# Fitting a two-helix minibinder to a bacterial toxin

The binder covered a toxin surface made of strands and loops, with helices at either side. Aromatic and aliphatic side chains ran across the middle, while lysines and arginines lined much of the rim. The binder, 74 residues long, lay against this surface with two helices joined by a short loop.

Target sequence: MKDIRWNTEKNQKLIDERGISFENIVDYLERGEILEVFDHPNQDKYKAQKVFSIQITDYVYLVPFVETESEIFLKTIIPSRQATKKHRGGK

Starting binder: QNLQELLNELLFLIEFFIYIFYYFKNQNGADEEDAAEDMKFYKKEAKDMEKEFKKAIKKQAKEQKKKKKKKKLQ

The predicted pose of the binder on its target:
């Protein structure tokens, strides 16, 4: 698996404000527990930029990231009621 | 990194959030209250990134003033 990195100050802010961390996300990525991967609609300009959709317990999170040949850089972790509702129908 | 890269990241994030917002809104069973709640998180992320961009602009302006002062003294 590529190296996974993030901004440590942002990680602490996510822990403080949302109770979730990039380490939590890595656990799901390493197990291949990913619901969807969104490509950026502007592939000419932003080809390396994508979003993971990941279910953790009863909630789905959107995780924007930048992917290069050598690494994945996680940008943030966003809870989504829309994504949660979509995937609840499958369970 | 430089200001152009930060600006590109901000615009990219906004454009990506708009795309994702409409992707889910166009699904069967879409709920406007759920969309409105998600938009609050997207707006907060964009605002936080705009704040970092403004910090970078301010830092660059300080550096340009230092260069101009140093060049004038030479």

All structures and binding outcomes here were computed, and none was measured. Each design was made by swapping residues in the best one so far, the incumbent, and was then compared with it.

## Design 1: L11Y and Y23N

With L11Y and Y23N in place, predicted binding was weaker than for the starting binder. Both sites lay on helix 1. Position 11 only grazed target Tyr46, before and after. Binder Tyr23, however, had rested on target Phe38 and hydrogen-bonded to Glu36 and Lys86, and the shorter asparagine made no lasting contact. That probably explained the decline, though the swaps were not tested separately. The starting binder remained the incumbent.

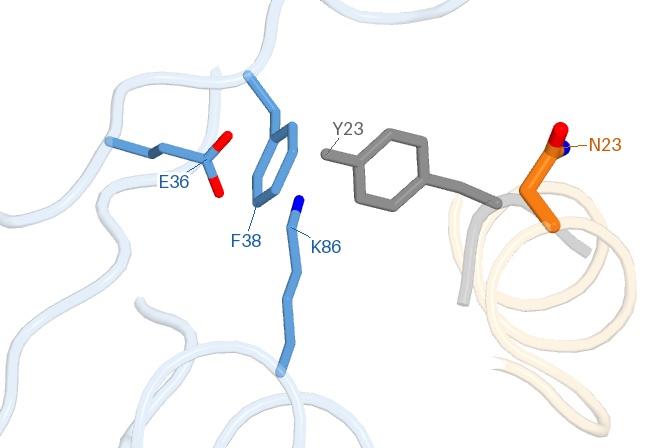
Y23N beside target Glu36, Phe38 and Lys86, with the old side chain gray, the new one orange and the target's residues blue. Throughout, dashed lines are the polar contacts of just the one model drawn; the text counts only contacts that most of the models share.

## Design 2: L13Y

For L13Y, the binding prediction was essentially unchanged. On helix 1, the leucine had lain against target Pro64. Tyrosine kept that contact and also reached Lys75, so there seemed to be room for a ring but little reward for one. Leucine stayed.

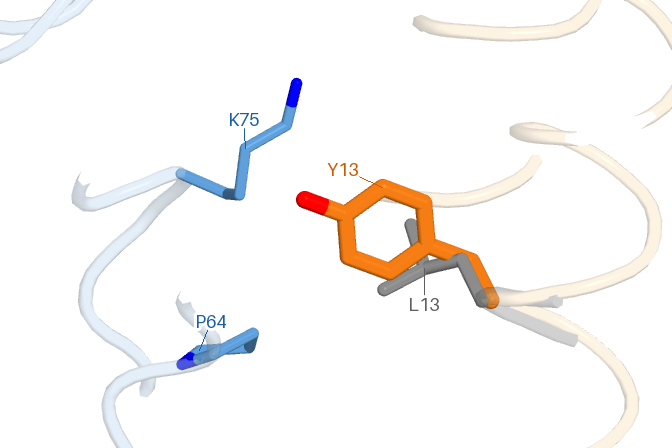
L13Y with target Pro64 and Lys75.

## Design 3: I20L and K25F

Set against the incumbent, the design with I20L and K25F ranked higher for predicted binding. On helix 1, Ile20 had touched target Val51; leucine, branching farther from the backbone, reached Phe38 as well. Binder Lys25 had only brushed target Gln82, whereas Phe25 hydrogen-bonded to it through its own backbone. Nearby, binder Phe24 gained contact with target Leu62. Snugger hydrophobic packing was a plausible cause, but neither swap could be credited alone. Both were carried forward.

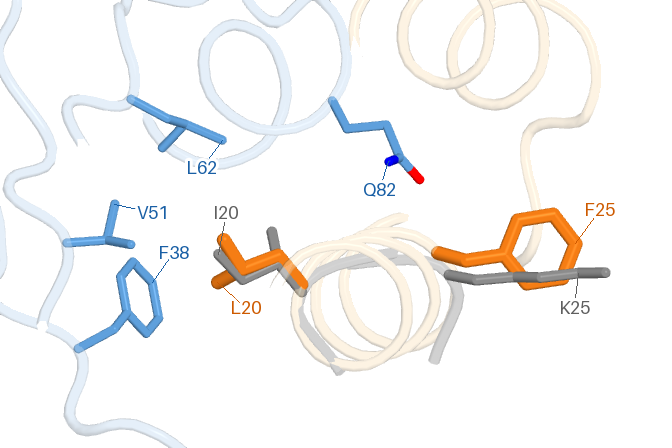
I20L and K25F with target Phe38, Val51, Leu62 and Gln82.

## Design 4: F21L

F21L moved predicted binding upward. The phenylalanine, on helix 1, had scarcely met target Gln82, while the leucine made a backbone hydrogen bond to it. Binder Phe25 and Asp38 each lost a hydrogen bond to that glutamine, so the contacts did not clearly explain the gain. Perhaps the smaller side chain let the helix settle better. This design became the incumbent.

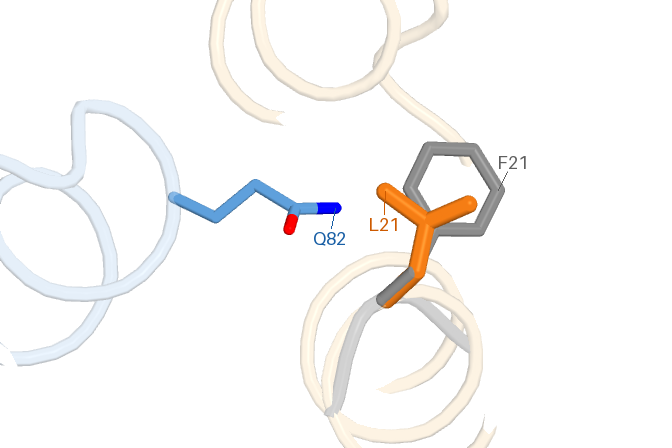
F21L next to target Gln82.

## Design 5: F16V

The computed verdict on F16V was a loss. From the middle of helix 1, Phe16 had filled a pocket formed by target Phe38, Asp39, His40, Pro41, Gln49, Lys50 and Val51. Valine reached only His40. It was hydrophobic too, but presumably too short to fill the space, and the swap was dropped.

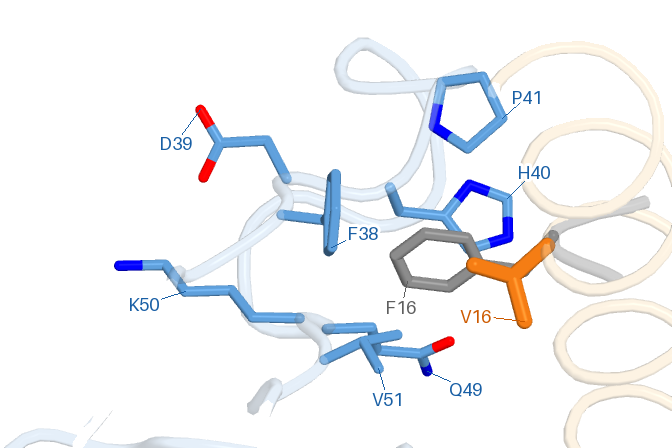
F16V amid target Phe38, Asp39, His40, Pro41, Gln49, Lys50 and Val51.

## Design 6: F16Y

The F16Y design was predicted to perform far worse than the incumbent. Tyrosine stayed in the same pocket and made hydrogen bonds to the backbone of target Phe38, Asp39, His40 and Val51. Yet it no longer packed against Phe38 or Gln49, and binder Leu13 came away from target Pro64. The pocket may have fitted phenylalanine too closely to accept a hydroxyl, which is also costly to strip of water. Phe16 was retained.

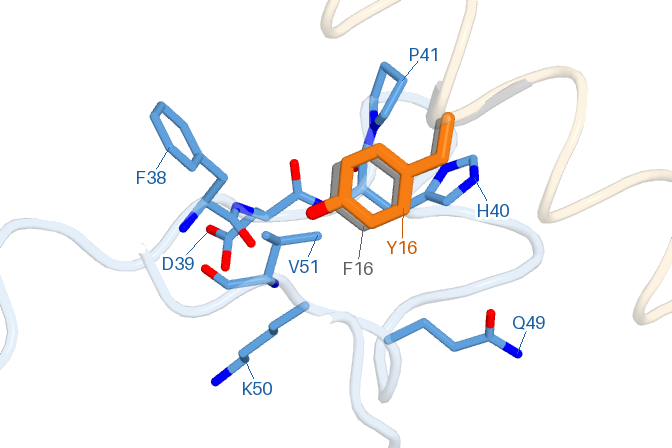
F16Y with target Phe38, Asp39, His40, Pro41, Gln49, Lys50 and Val51.

## Design 7: F12Y and L20S

With F12Y and L20S together, modelled binding was far weaker than the incumbent's. At position 12 of helix 1, tyrosine kept the packing against target His40, Tyr46 and Gln49 and added Pro64 and Lys75, but lost the backbone hydrogen bond to His40. At position 20, the small, polar serine gave up target Phe38 and Val51 and only skimmed Leu62 and Gln82. Uncovering that hydrophobic patch was a likely cost, although either swap could have contributed. Neither was kept.

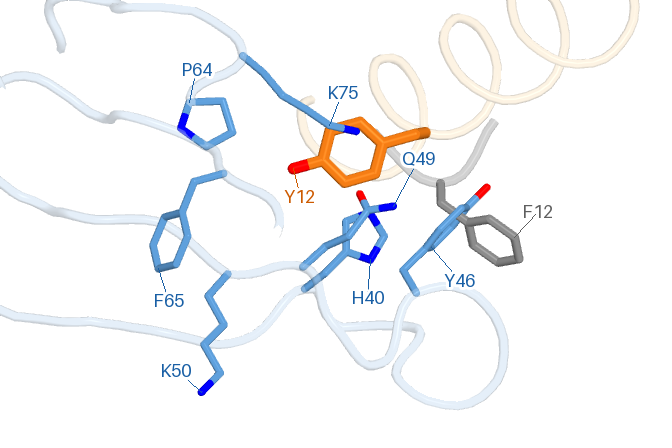
F12Y among target residues including His40, Tyr46, Gln49, Pro64 and Lys75.

## Design 8: F16L and K44E

The prediction for F16L with K44E was a loss of binding. Binder Leu16 touched target His40, Val51 and Pro64, abandoning much of the phenylalanine's pocket. On helix 2, Lys44 had paired with target Glu17 while sitting near Lys13; glutamate paired with Arg18 while sitting near Glu17. Since either charge met both attraction and repulsion, the underfilled pocket seemed the likelier cause, in keeping with F16V. The incumbent stood.

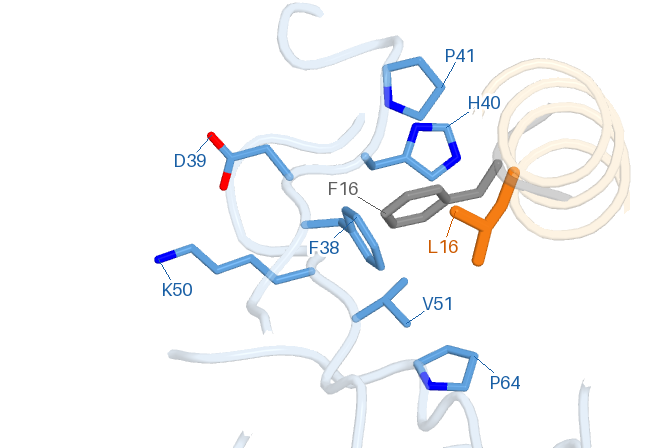
F16L with target residues including Phe38, His40, Val51 and Pro64.

## Design 9: E37A

Compared with the incumbent, E37A ranked about equally for predicted binding. This helix 2 glutamate had leaned on target Arg81 without forming a salt bridge, and alanine still touched the arginine. The carboxylate apparently added little, but with no gain the swap was not adopted.

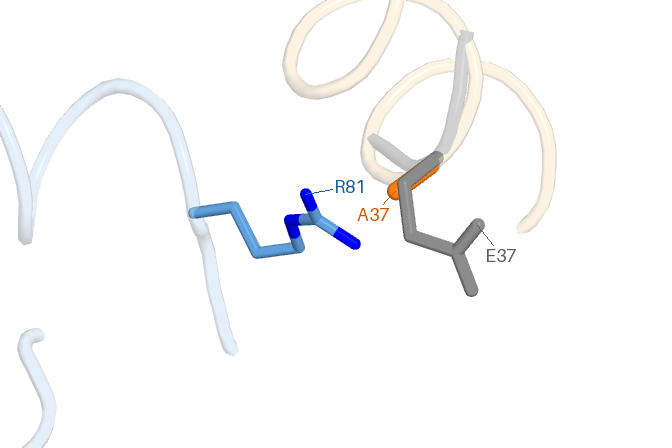
E37A beside target Arg81.

## Design 10: A35G and D48S

A35G with D48S sent predicted binding downward. Both lay on helix 2, where position 35 had only a glancing contact with target Gln82 in either form. Binder Asp48 had formed salt bridges with target Lys10 and Lys13, and neutral serine held neither. The lost charge pairing could explain the result, but so could glycine's tendency to loosen a helix. Both swaps were discarded.

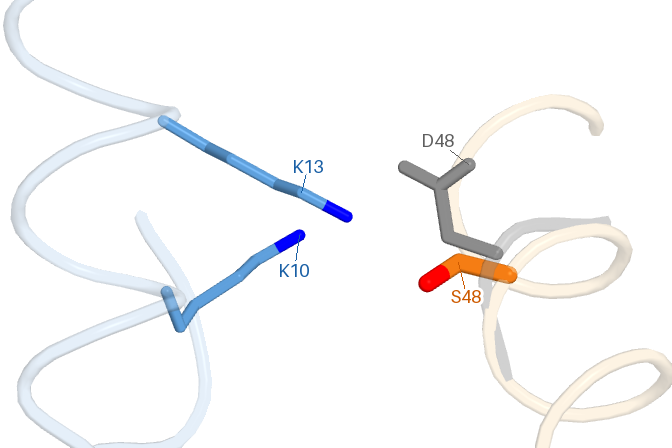
D48S with target Lys10 and Lys13.

## Design 11: E33D

The computed verdict on E33D was neutral. Near the start of helix 2, Glu33 had made a salt bridge with target Arg81, which the shorter aspartate did not sustain. Salt bridges at an exposed edge often contribute little because water competes for both partners, and that may have applied here. Glutamate stayed.

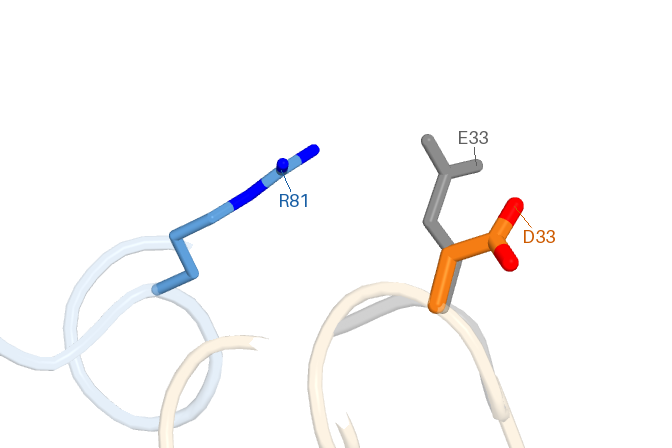
E33D near target Arg81.

## Design 12: F24M

The F24M design was expected to bind far worse than the incumbent. Late in helix 1, Phe24 had nestled among target Phe38, Leu62, Gln82, Ala83 and Lys86. Methionine lost Leu62 and Lys86, and binder Leu20 slipped off target Val51. A flexible chain seemed a poor substitute for a broad, rigid ring, which may also have steadied the packing around it. Phe24 was kept.

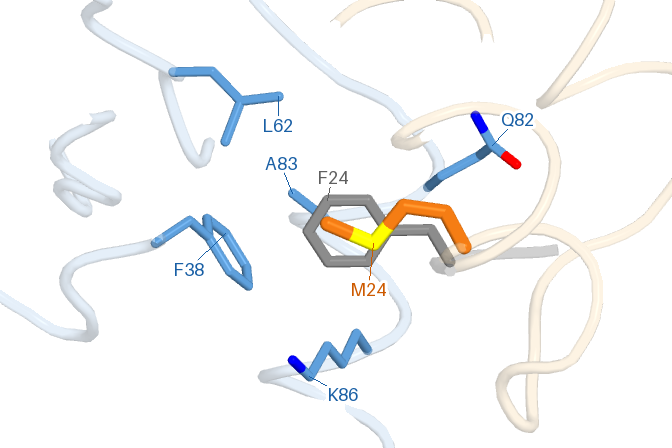
F24M with target Phe38, Leu62, Gln82, Ala83 and Lys86.

## Design 13: F12G

With F12G in place, predicted binding was stronger than for the incumbent. Removing this helix 1 ring sacrificed its packing against target His40, Tyr46 and Gln49. The backbone hydrogen bond to His40 survived, however, and binder Leu13 gained one to target Gln49. The ring may have been holding the helix slightly off the surface, a reading consistent with design 7, where tyrosine touched more of the target to no evident benefit. This became the new incumbent.

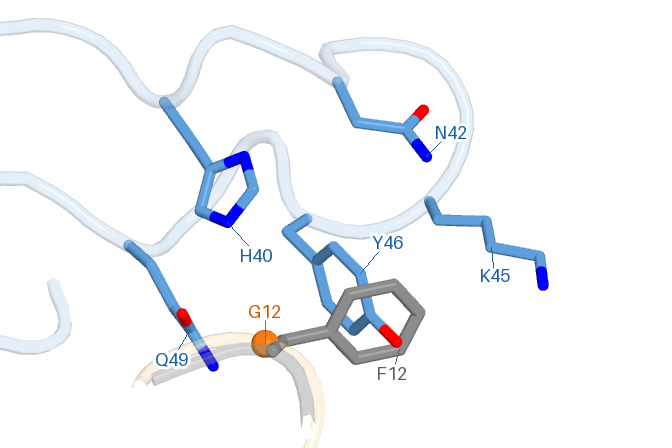
F12G with target His40, Asn42, Lys45, Tyr46 and Gln49.

## Design 14: K43A

For K43A, the prediction showed no real change in binding. Neither lysine nor alanine at this helix 2 position made a persistent contact with the target. Binder Asn28 picked up contact with target Lys86, without apparent effect, and the swap was left behind.

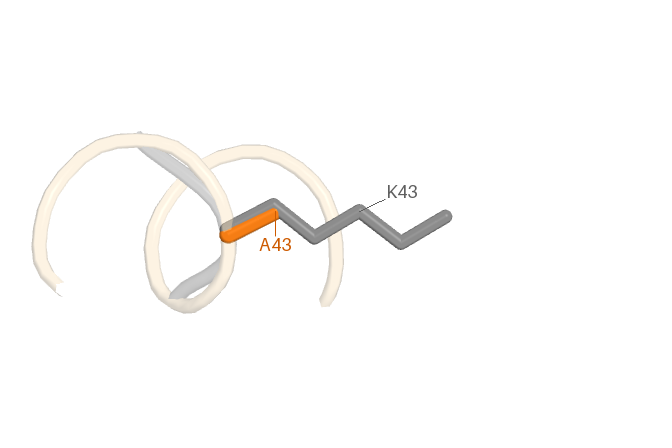
K43A, with no target residue close enough to be drawn.

## Design 15: K55E

K55E ranked level with the incumbent for modelled binding. The position lay farther along helix 2, and neither side chain engaged the target. The charge reversal was presumably too remote from the basic rim to matter. Lysine stayed.

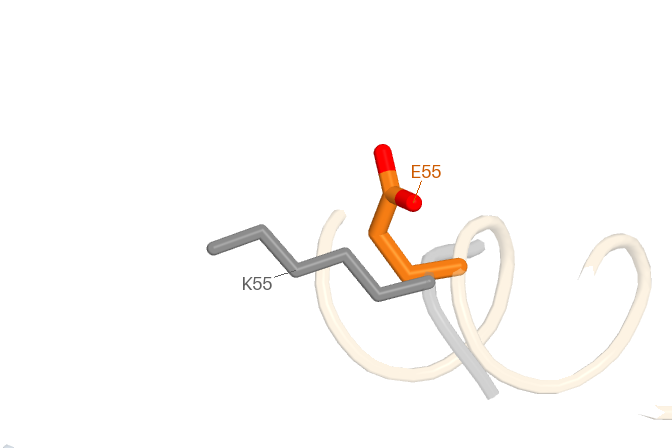
K55E, with no target residue near enough to show.

## Design 16: L13I and K59A

L13I with K59A moved predicted binding in neither direction. Binder Ile13 kept the backbone hydrogen bond to target Gln49 but packed against Lys75 in place of Pro64, which binder Phe17 now touched. Position 59, far along helix 2, stayed clear of the target. As with L13Y, position 13 seemed tolerant of a different bulky side chain. Neither swap was carried forward.

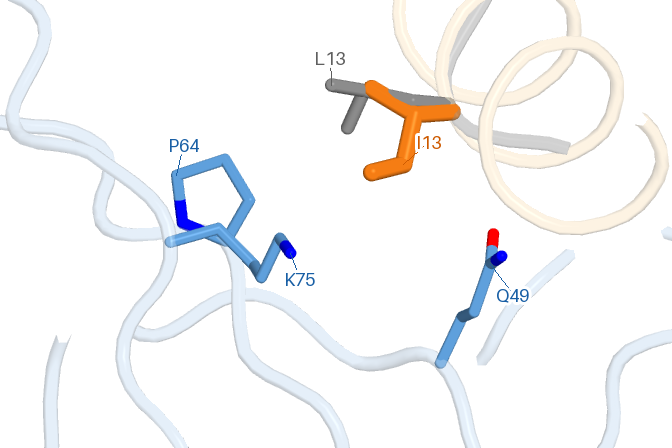
L13I with target Gln49, Pro64 and Lys75.

## Design 17: N28G

The computed verdict on N28G was no change. At the end of helix 1, the asparagine had hydrogen-bonded to the backbone of target Gln82 and rested against Lys85. Glycine did neither, and binder Asp31 lost its salt bridge to that lysine. New contacts from binder Ala30 to Gln82 and from binder Asp34 to Lys85 may have compensated. Asparagine was retained.

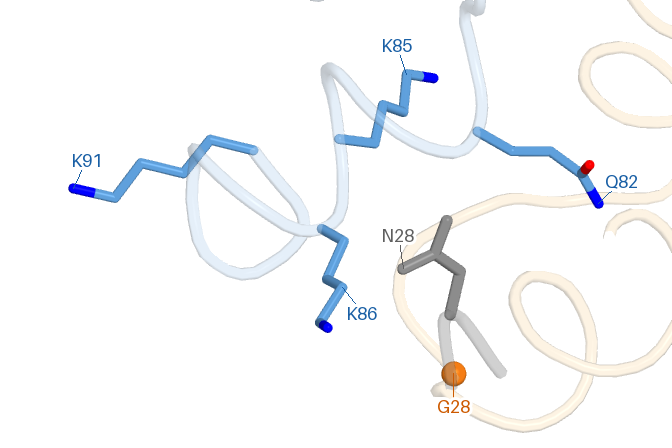
N28G with target Gln82, Lys85, Lys86 and Lys91.

## Design 18: D31T

The D31T design was predicted to perform on a par with the incumbent. In the binder's loop, Asp31 had formed a salt bridge with target Lys85. Threonine hardly reached the lysine, while binder Asp34 came into contact with it. This edge pairing appeared dispensable, and the incumbent was unchanged.

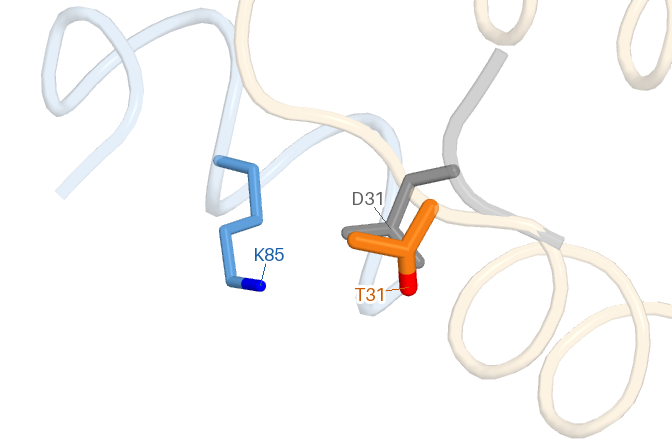
D31T beside target Lys85.

## The best design

The best overall was design 13, which carried F12G, I20L, F21L and K25F, all on helix 1. Its predicted binding was far better than that of the starting binder, and its interface was modelled with confidence.

Final binder: QNLQELLNELLGLIEFFIYLLYYFFNQNGADEEDAAEDMKFYKKEAKDMEKEFKKAIKKQAKEQKKKKKKKKLQ

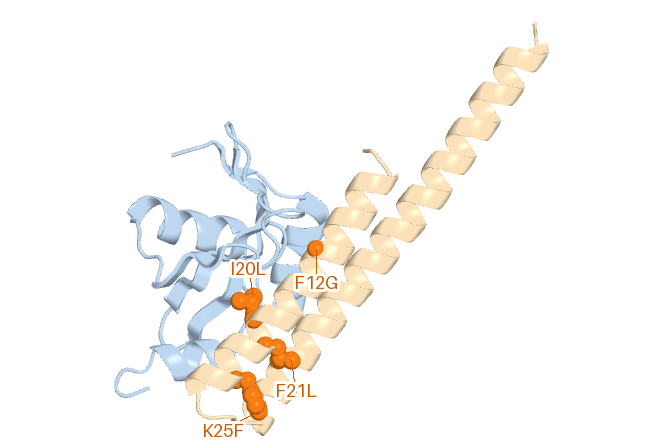
The final complex, with the target pale blue, the binder pale orange and the side chains that differ from the start as orange spheres.

## What this target wants from a binder

The predictions favored two phenylalanine anchors on helix 1: binder Phe16 in the pocket between target Phe38, His40 and Val51, and binder Phe24 among target Phe38, Leu62 and Ala83. They argued against smaller or more flexible replacements, and against an added hydroxyl at position 16. Between the anchors they favored leucine at 20 and tyrosine at 23 over small polar residues, though that evidence came from paired swaps, as did the case for phenylalanine at 25.

Bulk was not favored everywhere. Glycine at binder position 12 and leucine at 21 each improved on phenylalanine in the predictions, and both came with new backbone hydrogen bonds, to target Gln49 and Gln82 respectively. Position 13 accepted leucine, isoleucine or tyrosine.

On helix 2, binder Phe41 and Tyr42 covered target Ile78, Asp38 hydrogen-bonded to the target's Ser80 to Gln82 stretch, and Glu45 paired with target Lys10 and Arg18. These positions were never varied, so their importance rested on modelled contacts alone. The predictions tentatively favored keeping an acid at binder position 48, facing target Lys13, and avoiding glycine at 35. They were largely indifferent to the swaps tried at the binder's edge positions 28, 31, 33 and 37, and at 43, 55 and 59, which lay clear of the target.